# Designing a nanobody against a Kordia DUF2007 protein

The target is a DUF2007 domain-containing protein from Kordia.

Target sequence: MSKVKIYTTTEQIQAMDAKHILDEARINYFEINKMDRAYAGMLGGSIELHVAEEDVEKAAQLLSKLK

Starting nanobody, numbered sequentially along the chain: QVQLQESGGGLVQPGGSLRLSCTASESDVNFFFMGWYRQISGKERELVARIKSRDGSTDYSDSVKGRFTITRDNTKNTVYLQMNSLKRGDTAVYYCNALDLTGPIAEFIWGQGTQVTVSS

Every structure and binding outcome here comes from computational prediction, and none has been measured.

## Charged contacts and the hydrophobic residues beside them

True or false: F33D would boost the binder's affinity for the target. False; predicted affinity falls steeply. The binder's Phe33, in CDR1, rests against Glu57 on a target helix, and with aspartate there, no reliable binding pose emerges. Two negative charges brought together probably repel, so the starting sequence remains the working design.

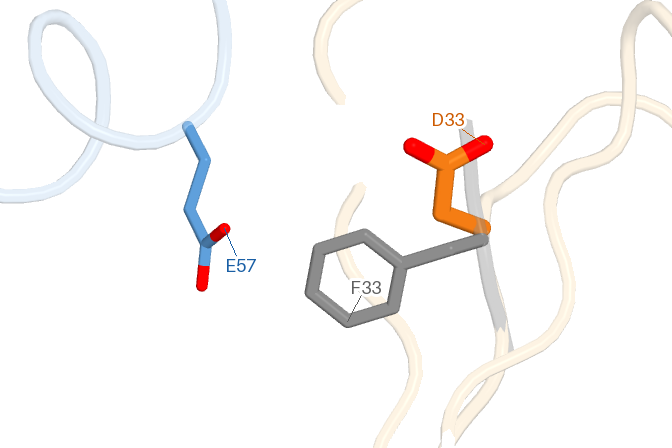
F33D beside target Glu57, with the variant laid onto the earlier design's pose, the old side chain gray, the new one orange and the target blue. Only one of the repeated predictions is pictured each time, with dashes for its possible hydrogen bonds; the discussion ignores those that don't recur across predictions.

Would E107L disrupt binding? No, predicted binding looks undisturbed. Glu107 in the binder's CDR3 forms a salt bridge with target Lys67, while leucine makes no lasting contact. The bridge seems to add little, perhaps because the flexible lysine at the end of the chain is equally content in water. With nothing gained, Glu107 stays.

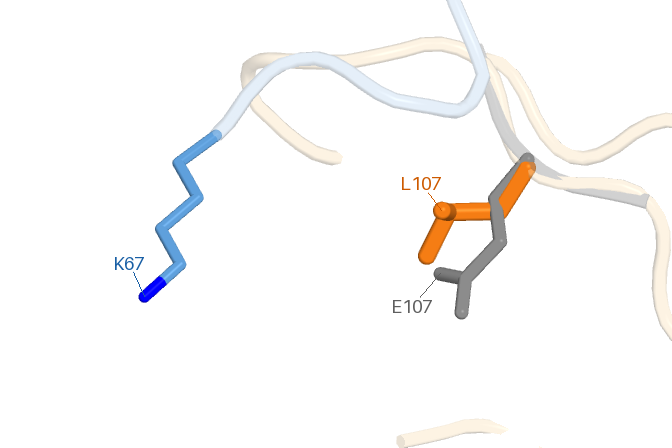
E107L shown with target Lys67.

Would the L101Y variant bind less well than the working design? Yes, far less well, the prediction says. The binder's Leu101, in CDR3, lies against Val4 on a target strand, and the tyrosine variant has no dependable pose. A large, rigid ring may not fit where leucine does, though without a pose that remains a guess.

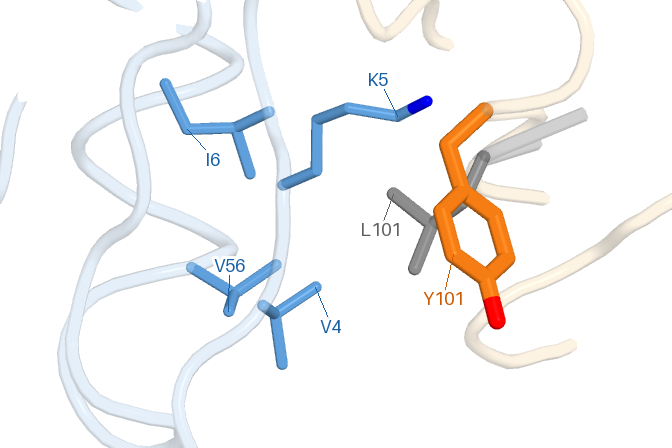
L101Y shown with target Val4, Lys5, Ile6 and Val56.

How would F32Y change the interaction? It is predicted to weaken it. Phe32 in the binder's CDR1 covers target Glu53 and Val56. Tyrosine still touches Val56 and hydrogen-bonds to the backbone of Glu53, but the binder loses the packing of Phe33 on Glu57 and of Arg54 on Glu53. Accommodating the hydroxyl seems to cost the neighbours more than the new bond repays.

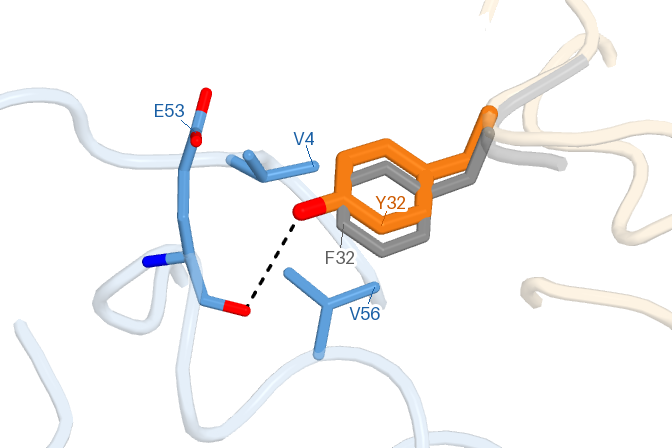
F32Y shown with target Val4, Glu53 and Val56.

Is R50Y a better binder, a worse one, or equivalent? Worse, as modelled. The binder's Arg50, in CDR2, forms a salt bridge with target Glu57, whereas tyrosine carries no charge and finds no stable partner. Unlike the bridge to Lys67, this one appears to matter, so Arg50 stays.

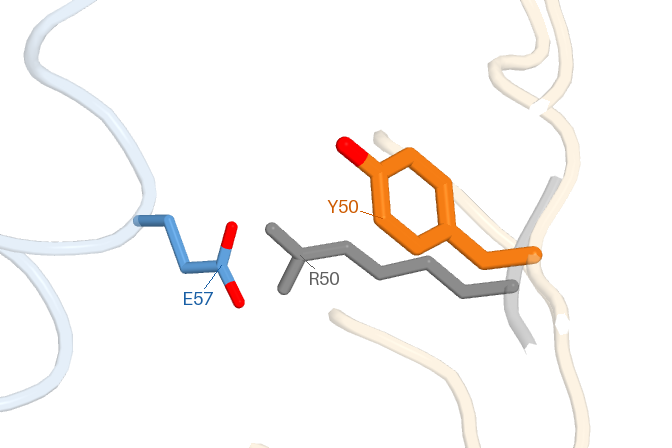
R50Y shown with target Glu57.

## CDR3 along the strand and helix

True or false: L101Q would raise affinity. False; computed affinity drops sharply. Glutamine exchanges the packing on target Val4 for a hydrogen bond to the backbone of Lys5, and the interface rearranges. The binder's Phe32 leaves Glu53 and Val56 for Val4, and Phe33 loses Glu57, although Leu99 gains Val56 and Ile105 gains Leu63. Taken with the tyrosine result, this suggests that a nonpolar side chain of leucine's size at 101 helps keep the binder seated.

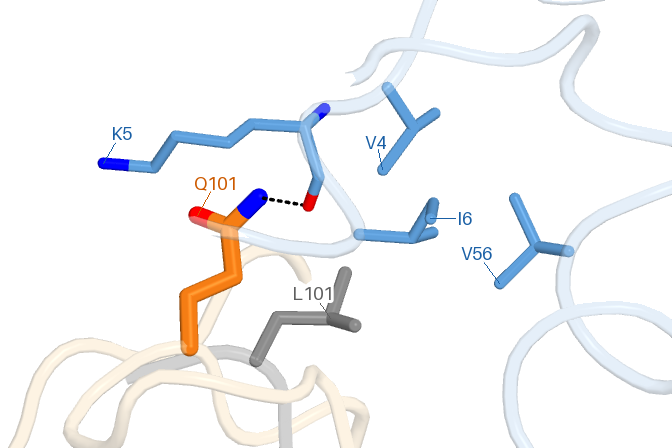
L101Q shown with target Val4, Lys5, Ile6 and Val56.

Would I105V disrupt binding? No, the prediction is about unchanged. The binder's Ile105 leans on target Tyr7, and valine, one carbon smaller, does the same, while the adjacent Ala106 picks up target Ala60. That extra carbon apparently contributes little, and the working design is left as it is.

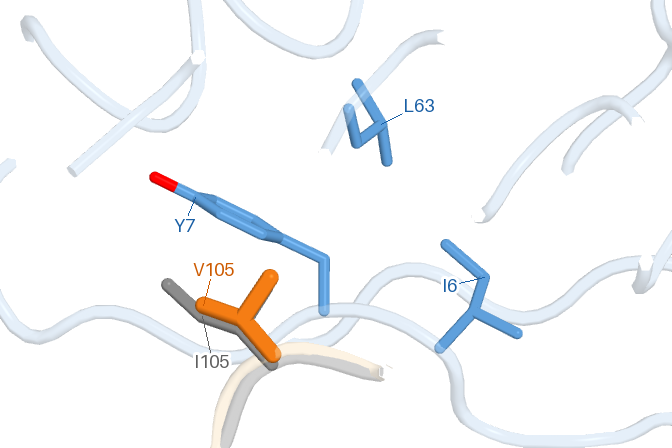
I105V shown with target Ile6, Tyr7 and Leu63.

Would the I105M variant bind less well than the working design? No, it is expected to bind better. Methionine keeps the contact with target Tyr7 and also reaches Leu66, in the loop following the helix. Its longer, flexible chain probably buries hydrophobic surface that neither isoleucine nor valine can reach. I105M joins the working design.

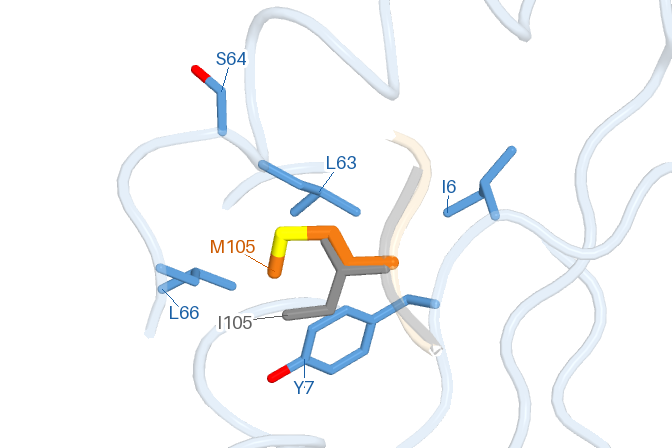
I105M shown with target Ile6, Tyr7, Leu63, Ser64 and Leu66.

How would F108V change the interaction? By the prediction, it likely wouldn't. The binder's Phe108 spreads across Glu57, Ala60 and Gln61 on the target helix, while valine only grazes Gln61. The binder's Leu99, however, gains contacts with Val56 and Glu57, which may make up for the missing ring. Phe108 is retained.

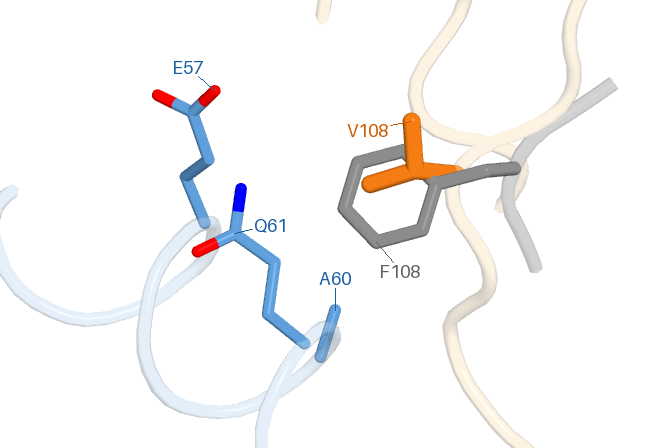
F108V shown with target Glu57, Ala60 and Gln61.

And F108Q: better, worse, or equivalent? A worse binder, by computation. Glutamine also gives up the ring's broad contact, merely brushing target Glu57, and this time nothing compensates elsewhere. Since valine is tolerated, the position seems to depend more on nonpolar character than on an aromatic ring.

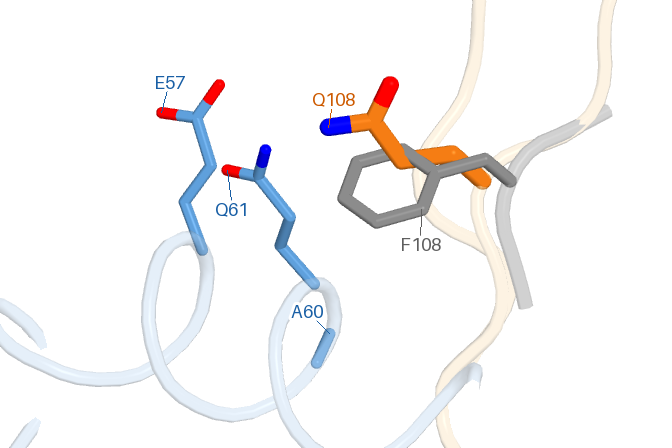
F108Q shown with target Glu57, Ala60 and Gln61.

## The helix face and the strand edge

True or false: F33G would boost affinity. False; predicted affinity stays level. Glycine loses the contact with target Glu57, but the binder's Lys52 gains a salt bridge to Glu53, and Leu99 settles against Val56 and Glu57. The ring is evidently dispensable, which suggests that aspartate's trouble was its charge. The mutation is not carried forward.

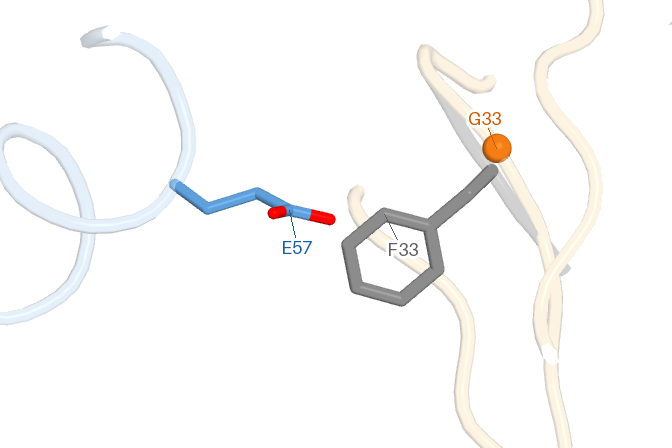
F33G shown with target Glu57.

Would A106P disrupt binding? No, it enhances binding in the prediction. The binder's Ala106 touches target Ile6 and shares a backbone hydrogen bond with it. Proline, which has no backbone NH, loses that bond, but its ring nestles against Ile6, Ala60 and Leu63, between strand and helix. Elsewhere in the binder, Leu101 moves from Val4 to Ile6, Pro104 gains packing on Thr8, and Asp55 comes near the like-charged Glu53.

Fuller hydrophobic packing, perhaps with a stiffer CDR3, appears to outweigh both the lost bond and the repulsion. The working design now carries I105M/A106P.

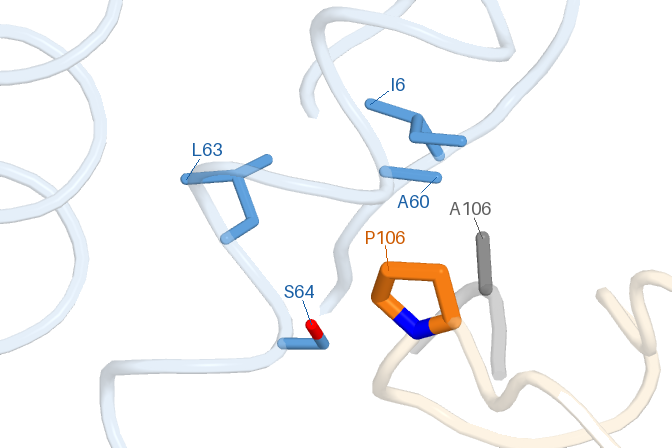
A106P shown with target Ile6, Ala60, Leu63 and Ser64.

Would the F33R variant bind less well than the working design? No, it is modelled to bind better. Arginine replaces the ring's packing on target Glu57 with a salt bridge, and the binder's Asp55 is no longer close to Glu53. Target Ser64 also trades its contact with Met105 for one with Phe108. Charge offers a consistent reading of position 33: negative hurts, neutral is tolerated and positive helps. The working design becomes F33R/I105M/A106P.

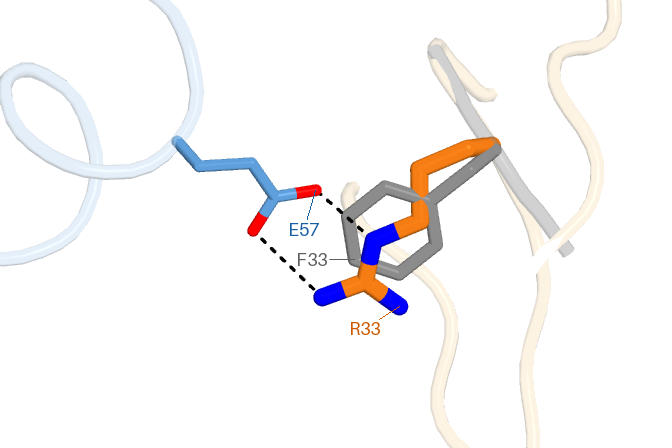
F33R shown with target Glu57.

How would F32M change the interaction? It is expected to weaken it greatly. Methionine holds on to target Val56 but loses Glu53, and the binder's Met105 regains Ser64. These small shifts hardly explain so large a drop. With tyrosine also faring worse, the position may need a flat, wholly nonpolar ring.

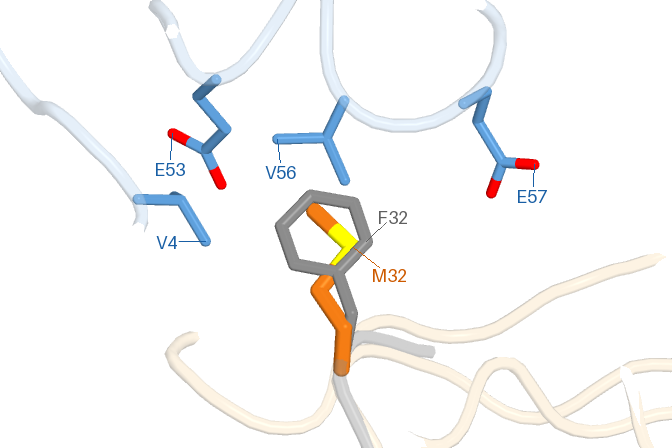
F32M shown with target Val4, Glu53, Val56 and Glu57.

Is L99I better, worse, or equivalent? The prediction makes it a worse binder. Leu99 in the binder's CDR3 sits on target Ala60, while isoleucine touches Glu57 instead. The two are the same size, but isoleucine branches nearer the backbone, which probably steers it off the small hydrophobic alanine and toward a less suitable charged neighbour.

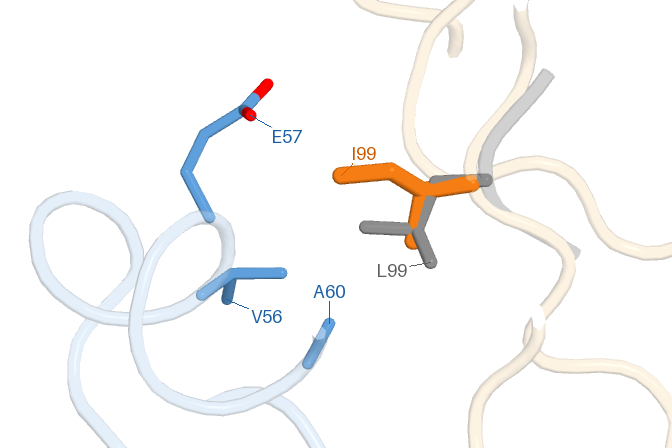
L99I shown with target Val56, Glu57 and Ala60.

True or false: F108Q would boost affinity in the present working design. False; modelled affinity goes down a long way. The binder's Phe108 now covers target Ala60, Gln61 and Ser64. Glutamine makes only a glancing contact with Gln61, and the binder's Pro106 loses a contact with Ser64. The penalty is larger than before, perhaps because the ring now supports the packing around the proline.

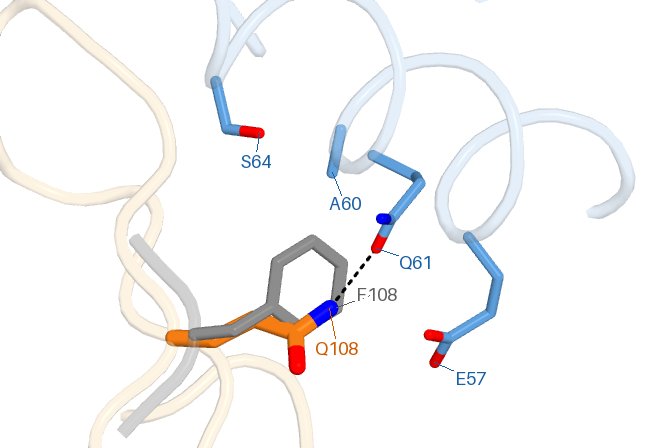
F108Q shown with target Glu57, Ala60, Gln61 and Ser64.

## The groove between strand and helix

Would P106M disrupt binding? Yes, predicted binding is badly disrupted. The binder's Pro106 fits against target Ile6, Ala60, Leu63 and Ser64. Methionine keeps the first two but trades the others for Val56, while the binder's Leu101 loses Ile6 and Met105 loses Leu66. Being hydrophobic is apparently not enough, as the long chain seems to unsettle the loop around it.

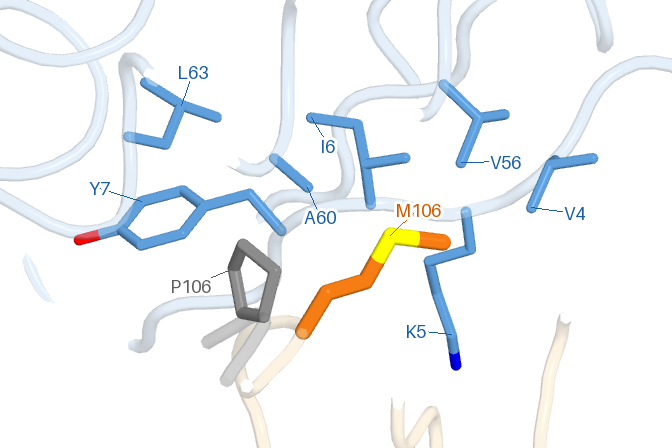
P106M shown with target Ile6, Val56, Ala60 and Leu63.

Would the P106N variant bind less well than the working design? Yes, it is computed to bind much less well. Asparagine hydrogen-bonds to the backbone of target Ile6 but packs only on Ala60, and the binder loses the packing of Leu101 on Ile6 and of Pro104 on Thr8. A polar amide is probably a poor filling for this largely nonpolar groove.

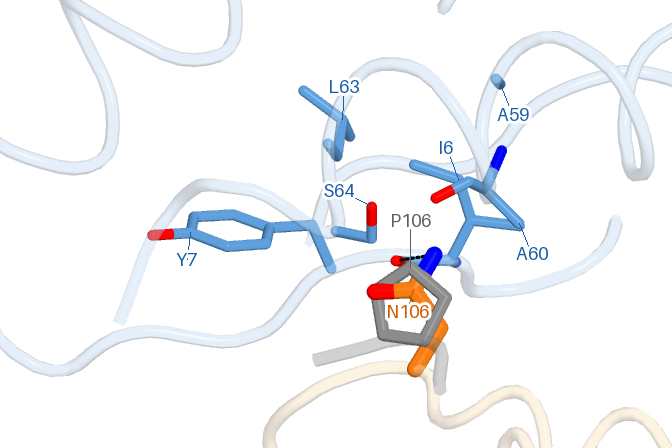
P106N shown with target Ile6, Ala60, Leu63 and Ser64.

How would P106T change the interaction? The prediction is a large weakening. Threonine restores the backbone hydrogen bond with target Ile6 and touches that residue, much as alanine did, but it loses Ala60, Leu63 and Ser64. The binder's Leu101 slips back from Ile6 to Val4, and Phe108 loses Ser64. Filling the groove with a compact ring seems worth more than the hydrogen bond, and Pro106 stays.

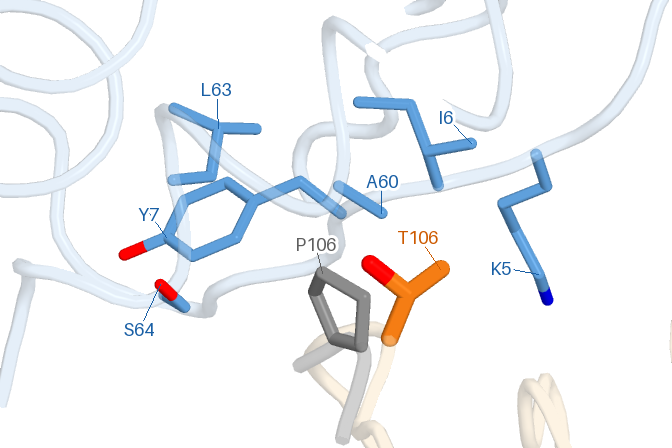
P106T shown with target Ile6, Ala60, Leu63 and Ser64.

## What the target asks of a binder

The best design overall is F33R/I105M/A106P. It is predicted to bind far better than the starting nanobody, with a confidently modelled interface.

Final sequence: QVQLQESGGGLVQPGGSLRLSCTASESDVNFFRMGWYRQISGKERELVARIKSRDGSTDYSDSVKGRFTITRDNTKNTVYLQMNSLKRGDTAVYYCNALDLTGPMPEFIWGQGTQVTVSS

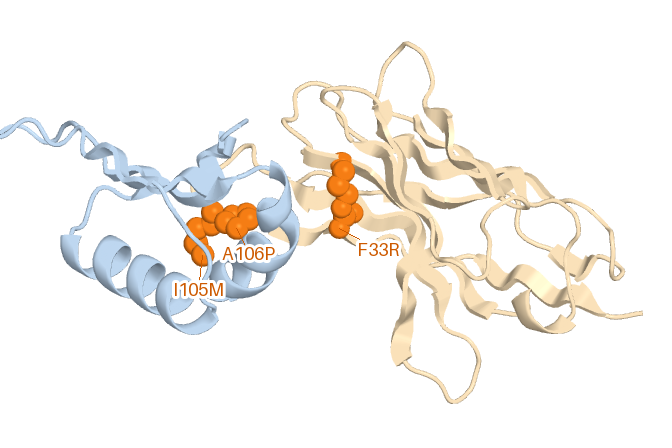
The whole final complex, with the target pale blue, the binder pale orange and the side chains that differ from the start as orange spheres.

The predictions favor positive charge facing the target's acidic helix residues. The binder's Arg33 and Arg50 pair with Glu57, while Lys52 and Arg54, neither of which was varied, pair with Glu53. Beside them, the binder does best with phenylalanine at 32, over target Glu53 and Val56.

They also favor closely fitted nonpolar side chains along the binder's CDR3. Leu99 suits target Ala60, Leu101 suits Ile6, and Met105 is long enough to span Tyr7 and Leu66. Pro106 fills the groove between strand and helix, and Phe108 covers Ala60, Gln61 and Ser64, although valine was tolerated at 108 in an earlier working design. Pro104 holds a backbone hydrogen bond with target Thr8, whereas the starting salt bridge to Lys67 looks optional.

The predictions argue against placing an acid near target Glu57, giving up the binder's Arg50, or trading close packing for polar groups at binder positions 32, 101, 106 and 108, even when a hydrogen bond comes with the trade. Shape counts too: isoleucine at 99 and methionine at 32 or 106 are all hydrophobic, yet each is predicted to weaken binding.